# Reading a Binder Against the SelB Winged Helix, One Substitution at a Time

Target, elongation factor SelB from Anaeroglobus geminatus, a winged-helix protein (possibly one domain of it): MSDGACKEEGSLIAAASFTVKFNEKQTALRKKIEETVLKSGYTPVKKAEFYSLDQEAEGVVEALCGSSFVQLTPEYVISGEYFNKAVQAIHDYIREHGRMALGDFRDITDSSRKSSMLILEYADSLDITRRVENYRVLGSYWNRQQ
Starting binder, a 70-residue minibinder: MNEIIERARRVLRQGELSEEQLDQAQSIALELVDVVDENEDTALYKRFVAFYDEYYDKAAELRRRERRRQ

Here is the predicted structure of the unmutated complex.
């Protein structure tokens, strides 16, 4: 709905008013999307699930992928908090057991094979893990931490 | 499921490696990974594993190409 073309008194106050509305609307949308992904835990969420919420949702999701979200693939995101938890769990498990199978990660996170595949493939791409046959060991990322 | 896996493998083998082909193959892998069961159908499971290994190798290659471009 256009309101600027019908009003003669286009003033700085009206422009400031519109700016505040956009900021407040984007903030509310961002918080809703952040809460949804956080509540999903280790289960990645399709980015497209948010696009029907608002015409600006796609832009908000993309902005979050640089901050509170980790983009596992072009389609899926997970909370950065839960990705950090996953990385810590991977590290501790492999240090204790020498290796980690997909099923071990699934059990640790109480998640699905699909969720585990998405997270572990991303971890491989960061050299956090290295895939060997049907299991994983720690990758070179951990050497760089020293 | 055999037919779906065979089509996915053909997509992976066609033309030059692209993000679109890998996204399609990953979608199929994600649909199948929770439903294939070695104990129920060992042959199907082995075909899925072979497909997943092929997909994984190609996905890793594309990641290496993208790193070089940055």
């Amino acid at each position: 709905m256009s309101d600027g073309a019908c009003k003669e008194e286009g003033s700085l106050i009206a422009a400031a008013s519109f700016t505040v509305k956009f900021n407040e609307k984007q903030t509310a949308l961002r918080k809703k999307i952040e809460e949804t992904v956080l509540k999903s835990g280790y289960t990645p969420v399709k980015k497209a699930e948010f696009y029907s919420l608002d015409q600006e949702a796609e832009g908000v999701v993309e902005a979050l992928c640089g901050s509170s979200f980790v983009q596992l693939t072009p389609e899926y995101v997970i909370s950065g908090e839960y990705f950090n938890k996953a990385v810590q769990a991977i590290h501790d498990y492999i240090r204790e057991h020498g290796r980690m199978a997909l099923g071990d990660f699934r059990d640790i996170t109480d998640s699905s094979r699909k969720s585990s595949m998405l997270i572990l493939e991303y971890a491989d791409s960061l050299d956090i893990t290295r895939r060997v046959e049907n299991y994983r060991v720690l990758g070179s990322y951990w050497n760089r931490q020293q | 499921m055999n037919e779906i896996i065979e089509r996915a493998r053909r997509v992976l083998r066609q033309g030059e490696l692209s993000e679109e082909q890998l996204d399609q193959a990953q979608s199929i892998a994600l649909e199948l990974v929770d439903v294939v069961d070695e104990n129920e159908d060992t042959a199907l499971y082995k075909r899925f594993v072979a497909f997943y290994d092929e997909y994984y190798d190609k996905a890793a290659e594309l990641r290496r190409r993208e790193r070089r471009r940055q």

## The site and the starting interface

SelB is the elongation factor that brings selenocysteine-carrying tRNA to bacterial ribosomes. The binder sits against a target helix bearing R113, K114, M117, L118, E121, D124 and S125. Nearby strands add T73, Y76, R131 and R136, and loops add P74, E75, S112 and D127. The surface is mixed: a greasy patch at M117 and L118, with charges of both signs around it.

Two binder helices do most of the work. On helix 2, L30 covers K114, M117 and L118, V33 hydrogen-bonds to R113 through its backbone, and the D34 side chain bonds to the backbone of R113. V36, in the following loop, adds another backbone hydrogen bond to R113. On helix 3, Y52, Y55 and Y56 gather around E121, D53 forms a salt bridge with R131, and R63 and R67 reach S125.

Structures and binding changes alike are a computer model's predictions; nobody has measured them here. Each mutant is built on the running best, the top-ranked design so far. Try to guess each result before reading it.

## D to V at position 37

D37 lies in the loop after helix 2 and has no steady contact with the target. Valine replaces its negative charge with a small greasy side chain. The mutant scores far below the running best, which stays unchanged, and the model no longer places the binder with confidence. The listed contacts do not explain so large a drop.

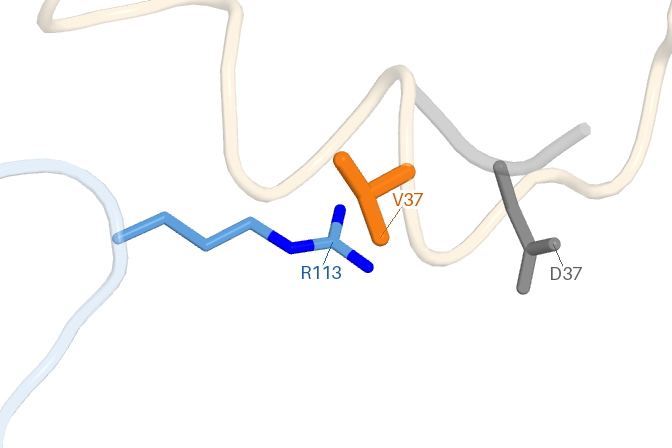
Close-up of D to V at position 37, laid onto the earlier pose, with the old side chain in gray, the new one in orange and target residue R113 in blue. Each close-up shows one of several predicted models, with close polar atoms joined by dashes; some don't hold up in repeat predictions, and the text doesn't count them.

## Y to R at position 52

Y52, on helix 3, lies against the target's M117, E121 and R131 and hydrogen-bonds to E121. Arginine swaps the aromatic ring for a long, positively charged chain. The modelled interaction gets much weaker, with no trustworthy placement, so the running best stands. Arginine could still attract E121, but the lost ring and the like charge of R131 probably cost more.

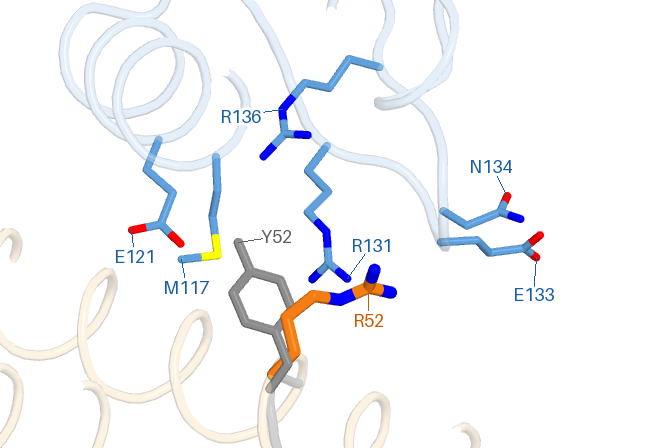
Close-up of Y to R at position 52, laid onto the earlier pose, with target residues M117, E121 and R131 among those drawn.

## L to R at position 30, R to E at position 67

Two substitutions come together. L30, on helix 2, covers K114, M117 and L118; R67, near the end of helix 3, hydrogen-bonds to the backbone of S125. This mutant ranks far lower than the running best, which is kept, and its pose is not reliable. Positive charge beside K114 and negative charge near D127 are both plausible problems, but the pair cannot be separated.

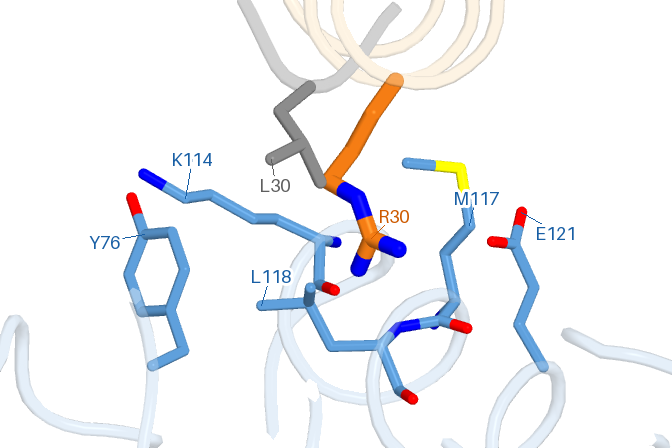
Close-up of L to R at position 30, laid onto the earlier pose, with target residues K114, M117 and L118 among those drawn.

## L to F at position 30, Y to F at position 55

Here L30 gains a bulkier, aromatic side chain, while Y55, on helix 3, loses the hydroxyl of a side chain that hydrogen-bonds to E121. In silico, the double mutant underperforms by a wide margin, again without a dependable pose, and is set aside. Extra bulk at 30 and lost polarity at 55 may both contribute; nothing here tells them apart.

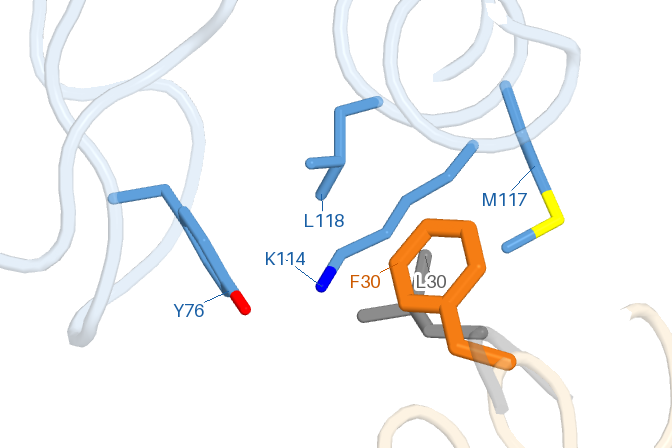
Close-up of L to F at position 30, laid onto the earlier pose, with target residues Y76, K114, M117 and L118.

## D to Y at position 34

D34, on helix 2, uses its side chain to hydrogen-bond to the backbone of R113. Tyrosine is larger, aromatic and uncharged. The substitution is expected to hurt badly: the model finds no convincing placement, and the running best remains. A likely reason is that tyrosine is too big, and lacks the charge, to replace a compact aspartate here.

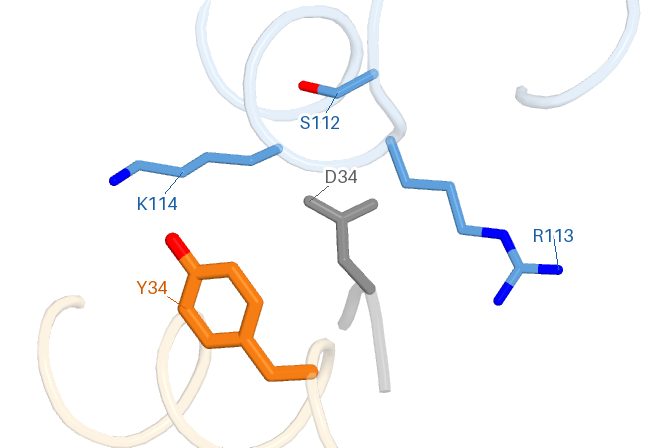
Close-up of D to Y at position 34, laid onto the earlier pose, with target residues S112, R113 and K114.

## Q to I at position 26

Q26, on helix 2, makes only slight contact with T73, L118 and E121. Isoleucine keeps a medium-sized side chain but removes its polar group. This mutant falls far below the running best, which carries on, and its pose cannot be trusted. Losing polarity near charged E121 may matter, though such light contacts hardly account for the size of the drop.

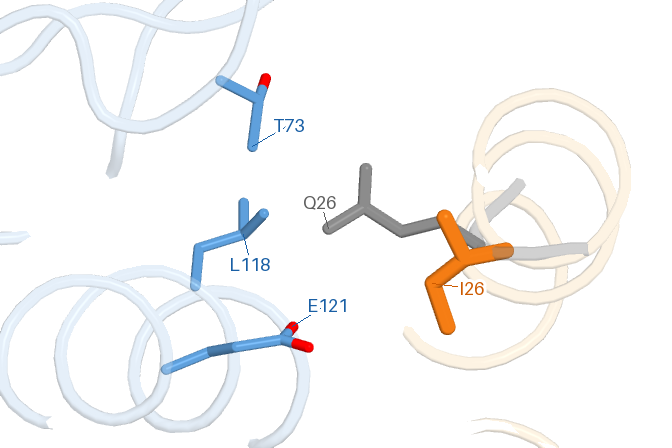
Close-up of Q to I at position 26, with target residues T73, L118 and E121.

## D to H at position 23, E to D at position 31

Both residues sit on helix 2, and neither has a steady contact with the target. Histidine removes a negative charge at 23; aspartate keeps the charge at 31 on a shorter chain. The double mutant far outperforms its parent in silico and becomes the running best. H23 now lies against E75 and hydrogen-bonds to it, while D31 still touches nothing steadily. Replacing an acid near acidic E75 plausibly helps, but E to D at position 31 was never tested alone, so the credit stays shared.

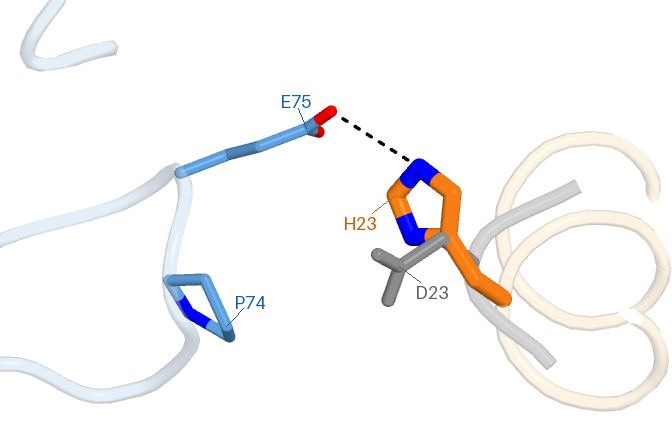
Close-up of D to H at position 23, with target residues P74 and E75.

## V to F at position 33, V to A at position 49

V33, on helix 2, lies against R113, K114 and M117, and its backbone hydrogen-bonds to R113. V49, on helix 3, has no steady target contact. The modelled interaction becomes far weaker, and neither substitution is kept. F33 now rests on L102, R113 and M117, but its backbone bond is gone, as are V36's backbone bond to R113 and R67's salt bridge with D127. Phenylalanine's bulk may disturb this region, though V to A at position 49 is not ruled out.

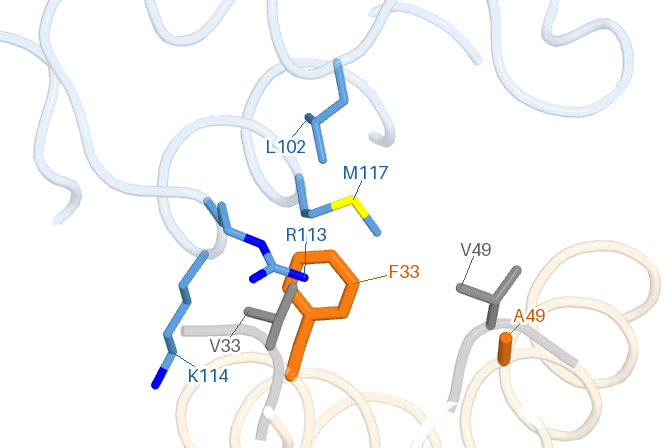
Close-up of V to F at position 33 and V to A at position 49, with target residues L102, R113, K114 and M117.

## D to M at position 34

In the running best, the D34 side chain hydrogen-bonds to the backbone of both R113 and K114 and also lies against R113. Methionine is longer, greasy and uncharged. The mutant ranks far lower, so D34 stays. M34 touches only K114, and the hydrogen bonds disappear, as expected for a side chain without aspartate's polar, charged group.

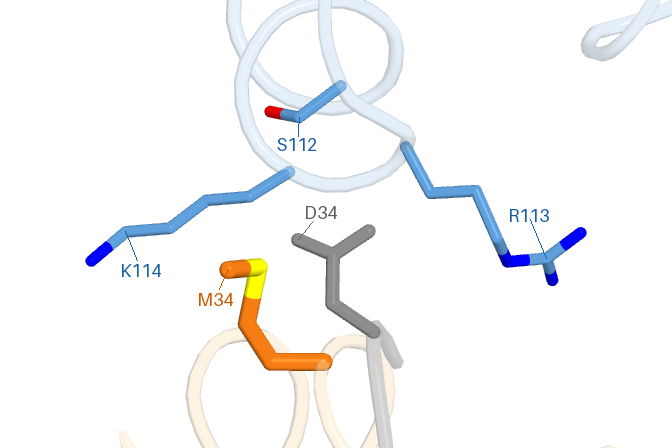
Close-up of D to M at position 34, with target residues S112, R113 and K114.

## V to Y at position 33, R to T at position 63

V33 has the contacts described above; R63, on helix 3, lies against S125. Tyrosine brings bulk to 33, and threonine shortens 63 and removes its charge. Together they are expected to hurt severely: no confident placement emerges, and the running best is untouched. Bulk at 33 is again a reasonable suspect, but the change at 63 could share the blame.

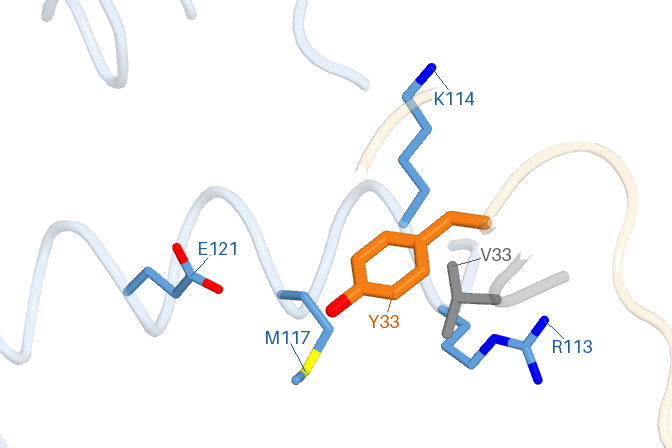
Close-up of V to Y at position 33, with target residues R113, K114, M117 and E121.

## L to A at position 30

L30 still covers K114, M117 and L118. Alanine cuts that side chain down to a single methyl group. The mutant scores plainly above its parent and becomes the running best. A30 itself keeps only K114, but Q26 now rests on L118, A29 on M117, and D31 forms a salt bridge with K114. The smaller side chain may let its neighbors come closer.

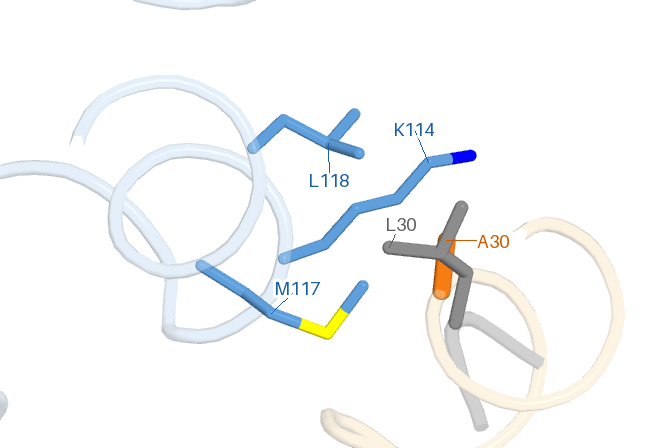
Close-up of L to A at position 30, with target residues K114, M117 and L118.

## I to T at position 4, D to V at position 37

I4, on helix 1, and D37 both lack steady target contacts. Threonine makes position 4 more polar, while valine makes 37 greasy. This pair ranks far below the running best, which goes forward unchanged. V37 does touch R113, yet the backbone bonds from V33 and V36 to R113 vanish, along with D34's bond to the backbone of K114. Valine alone failed at 37 on the starting design, so it is a likely contributor; the part played by position 4 is unknown.

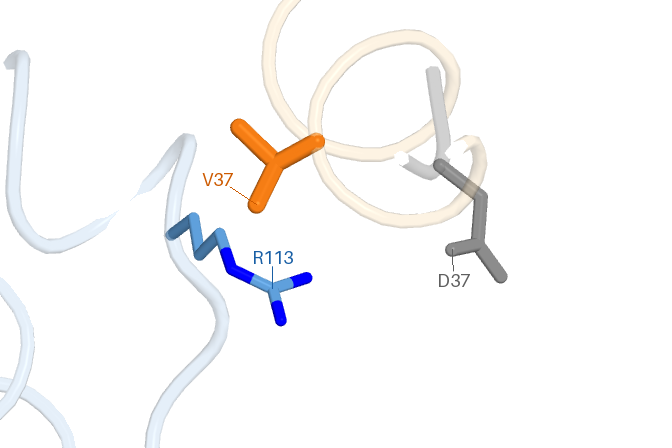
Close-up of D to V at position 37, with target residue R113.

## L to F at position 62

L62, on helix 3, has no steady contact with the target. Phenylalanine is larger and aromatic. The substitution outperforms the running best by a plain margin in silico and replaces it. F62 does not touch the target either, so the interface contacts offer no explanation.

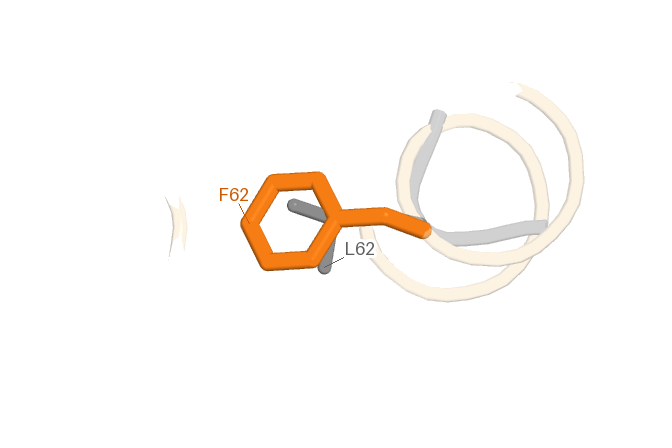
Close-up of L to F at position 62, with no target residue near enough to be drawn.

## Q to F at position 26, Y to W at position 55

Q26 now rests on L118 and hydrogen-bonds to E121; Y55 also lies against E121 and hydrogen-bonds to it. Both give way to larger aromatics. The modelled interaction is much weaker, and the pair is dropped. F26 gains contact with T73, M117, L118 and E121, and W55 still lies against E121, but both hydrogen bonds to that residue are lost. Greasy contact apparently does not make up for lost polar pairing, though the two effects are mixed.

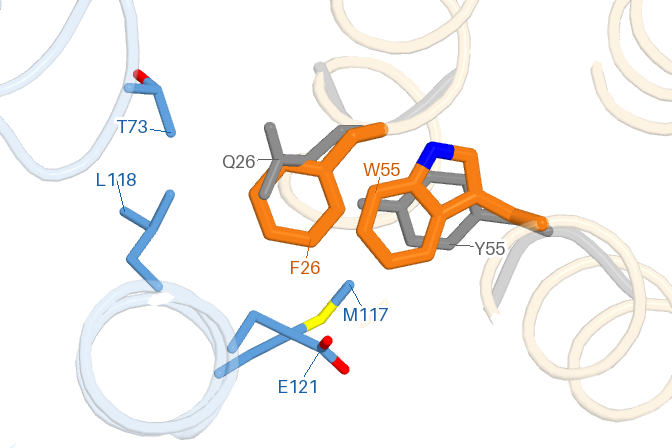
Close-up of Q to F at position 26 and Y to W at position 55, with target residues T73, M117, L118 and E121.

## Y to W at position 55, D to N at position 57

Y55 has the same two contacts with E121. D57, also on helix 3, has none that are steady, and asparagine removes its charge. The mutant ranks lower, a plain loss rather than a collapse, and the running best holds. W55 keeps its contact with E121 but not the hydrogen bond, and Q26, A29 and D34 lose their contacts with L118, M117 and R113. Losing the tyrosine's hydroxyl may explain part of this, but the pair leaves the question open.

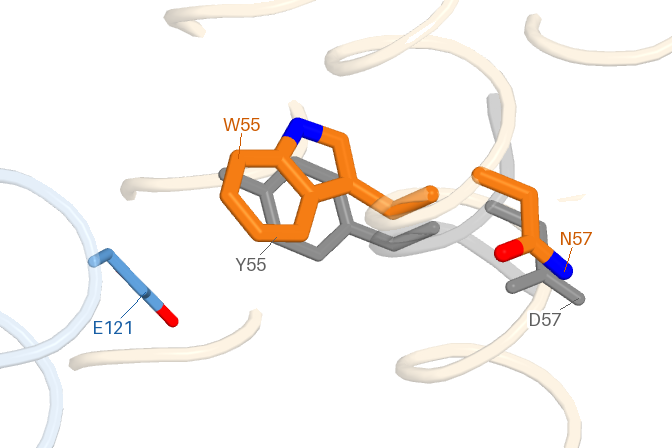
Close-up of Y to W at position 55 and D to N at position 57, with target residue E121.

## V to Q at position 33, R to Y at position 67

V33 keeps its backbone bond to R113 and its contact with R113 and K114. The R67 side chain bonds to the backbone of S125 and forms a salt bridge with D127. The double mutant scores far below the running best, which is retained, and the binder shifts on the target. Q33 now reaches L102 and the backbone of N134; Y67 reaches P74 and the backbone of Q71. The binder's E19 also ends up close to E75, a like-charge pairing that probably adds to the cost.

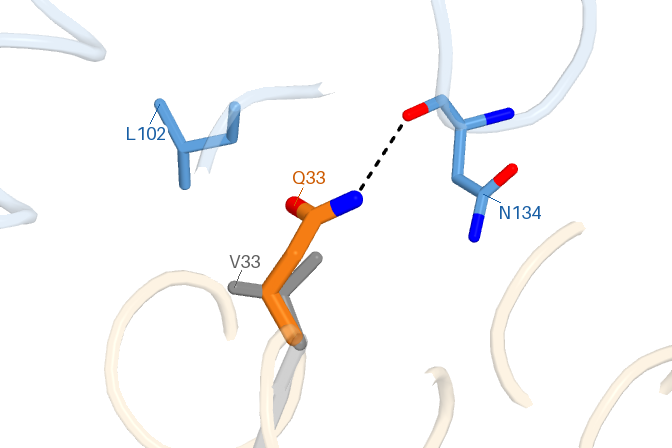
Close-up of V to Q at position 33, with the old binder laid onto the new pose and target residues L102 and N134.

## F to Y at position 48

F48, on helix 3, has no steady target contact. Tyrosine keeps the ring and adds a hydroxyl. The two designs rank about level, so the running best does not change. Y48 makes only a faint contact with M117, in keeping with so small a difference.

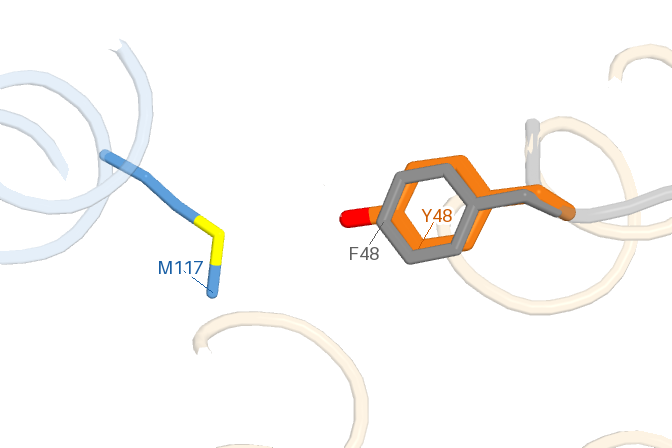
Close-up of F to Y at position 48, with target residue M117.

## Y to W at position 55

This is the position 55 change on its own, at a residue that both touches E121 and hydrogen-bonds to it. The mutant is expected to bind less well, by a plain margin, and Y55 is kept. W55 still lies against E121 without the hydrogen bond, and the same contacts from Q26, A29 and D34 are lost as when D57 was changed too. Tryptophan alone is therefore enough to cause them, probably because it lacks tyrosine's hydroxyl.

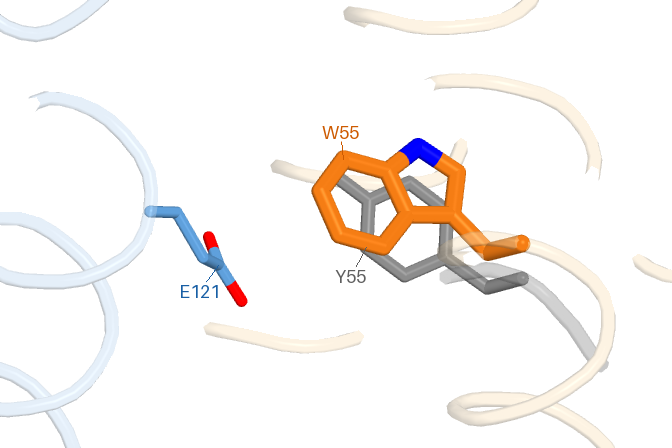
Close-up of Y to W at position 55, with target residue E121.

## A to V at position 50

A50, on helix 3, has no steady contact with the target, and valine adds a little greasy bulk. The prediction barely moves, and the running best stays. V50 does not reach the target either, which fits a neutral result.

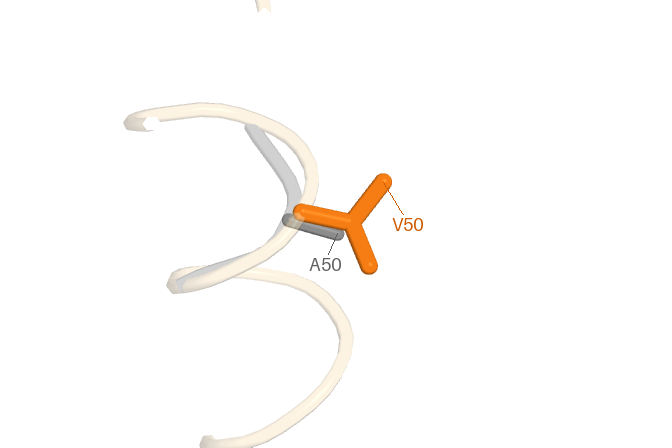
Close-up of A to V at position 50, with no target residue near enough to be drawn.

## The overall best design

The best design carries four substitutions: D to H at position 23, L to A at position 30, E to D at position 31 and L to F at position 62. It ranks far above the start, with a confidently predicted interface. In this final model, H23 rests on P74 rather than E75.

Final binder sequence: MNEIIERARRVLRQGELSEEQLHQAQSIAADLVDVVDENEDTALYKRFVAFYDEYYDKAAEFRRRERRRQ

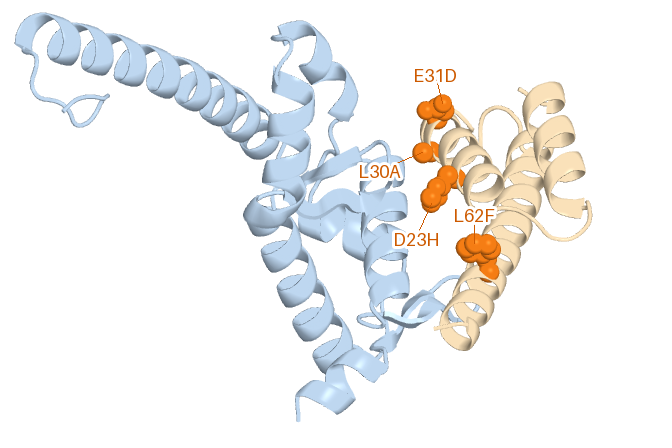
The whole final complex, with the target in pale blue, the binder in pale orange and the side chains that differ from the start shown as orange spheres.

## What this target wants from a binder

The predictions favor a closely fitted helix 2. Position 34 wants aspartate, whose side chain bonds to the backbone of R113 and K114; tyrosine and methionine each fail there alone. Position 33 appears to want a compact, greasy valine, since phenylalanine, tyrosine and glutamine all fare far worse, though always alongside another change. Position 30 favors small alanine over leucine, while arginine and phenylalanine fail in pairs. At 26, polar glutamine suits L118 and E121 better than isoleucine does. Histidine at 23 looks promising near P74 and E75, but its benefit is not separated from that of aspartate at 31.

On helix 3, the predictions favor tyrosine at 52 and 55, where a ring and a hydroxyl both serve E121. D53 and Y56, which meet R131, E121 and D124, were never varied, so their importance is inferred from contacts alone. Arginines at 63 and 67 suit the S125 and D127 end, but were changed only in pairs.

What to avoid is bulk at 33, loss of the acid at 34 or 37, and greasy replacements for polar groups facing E121. Finally, contacts are not the whole story: D37 and F62 matter in the predictions without steadily touching the target.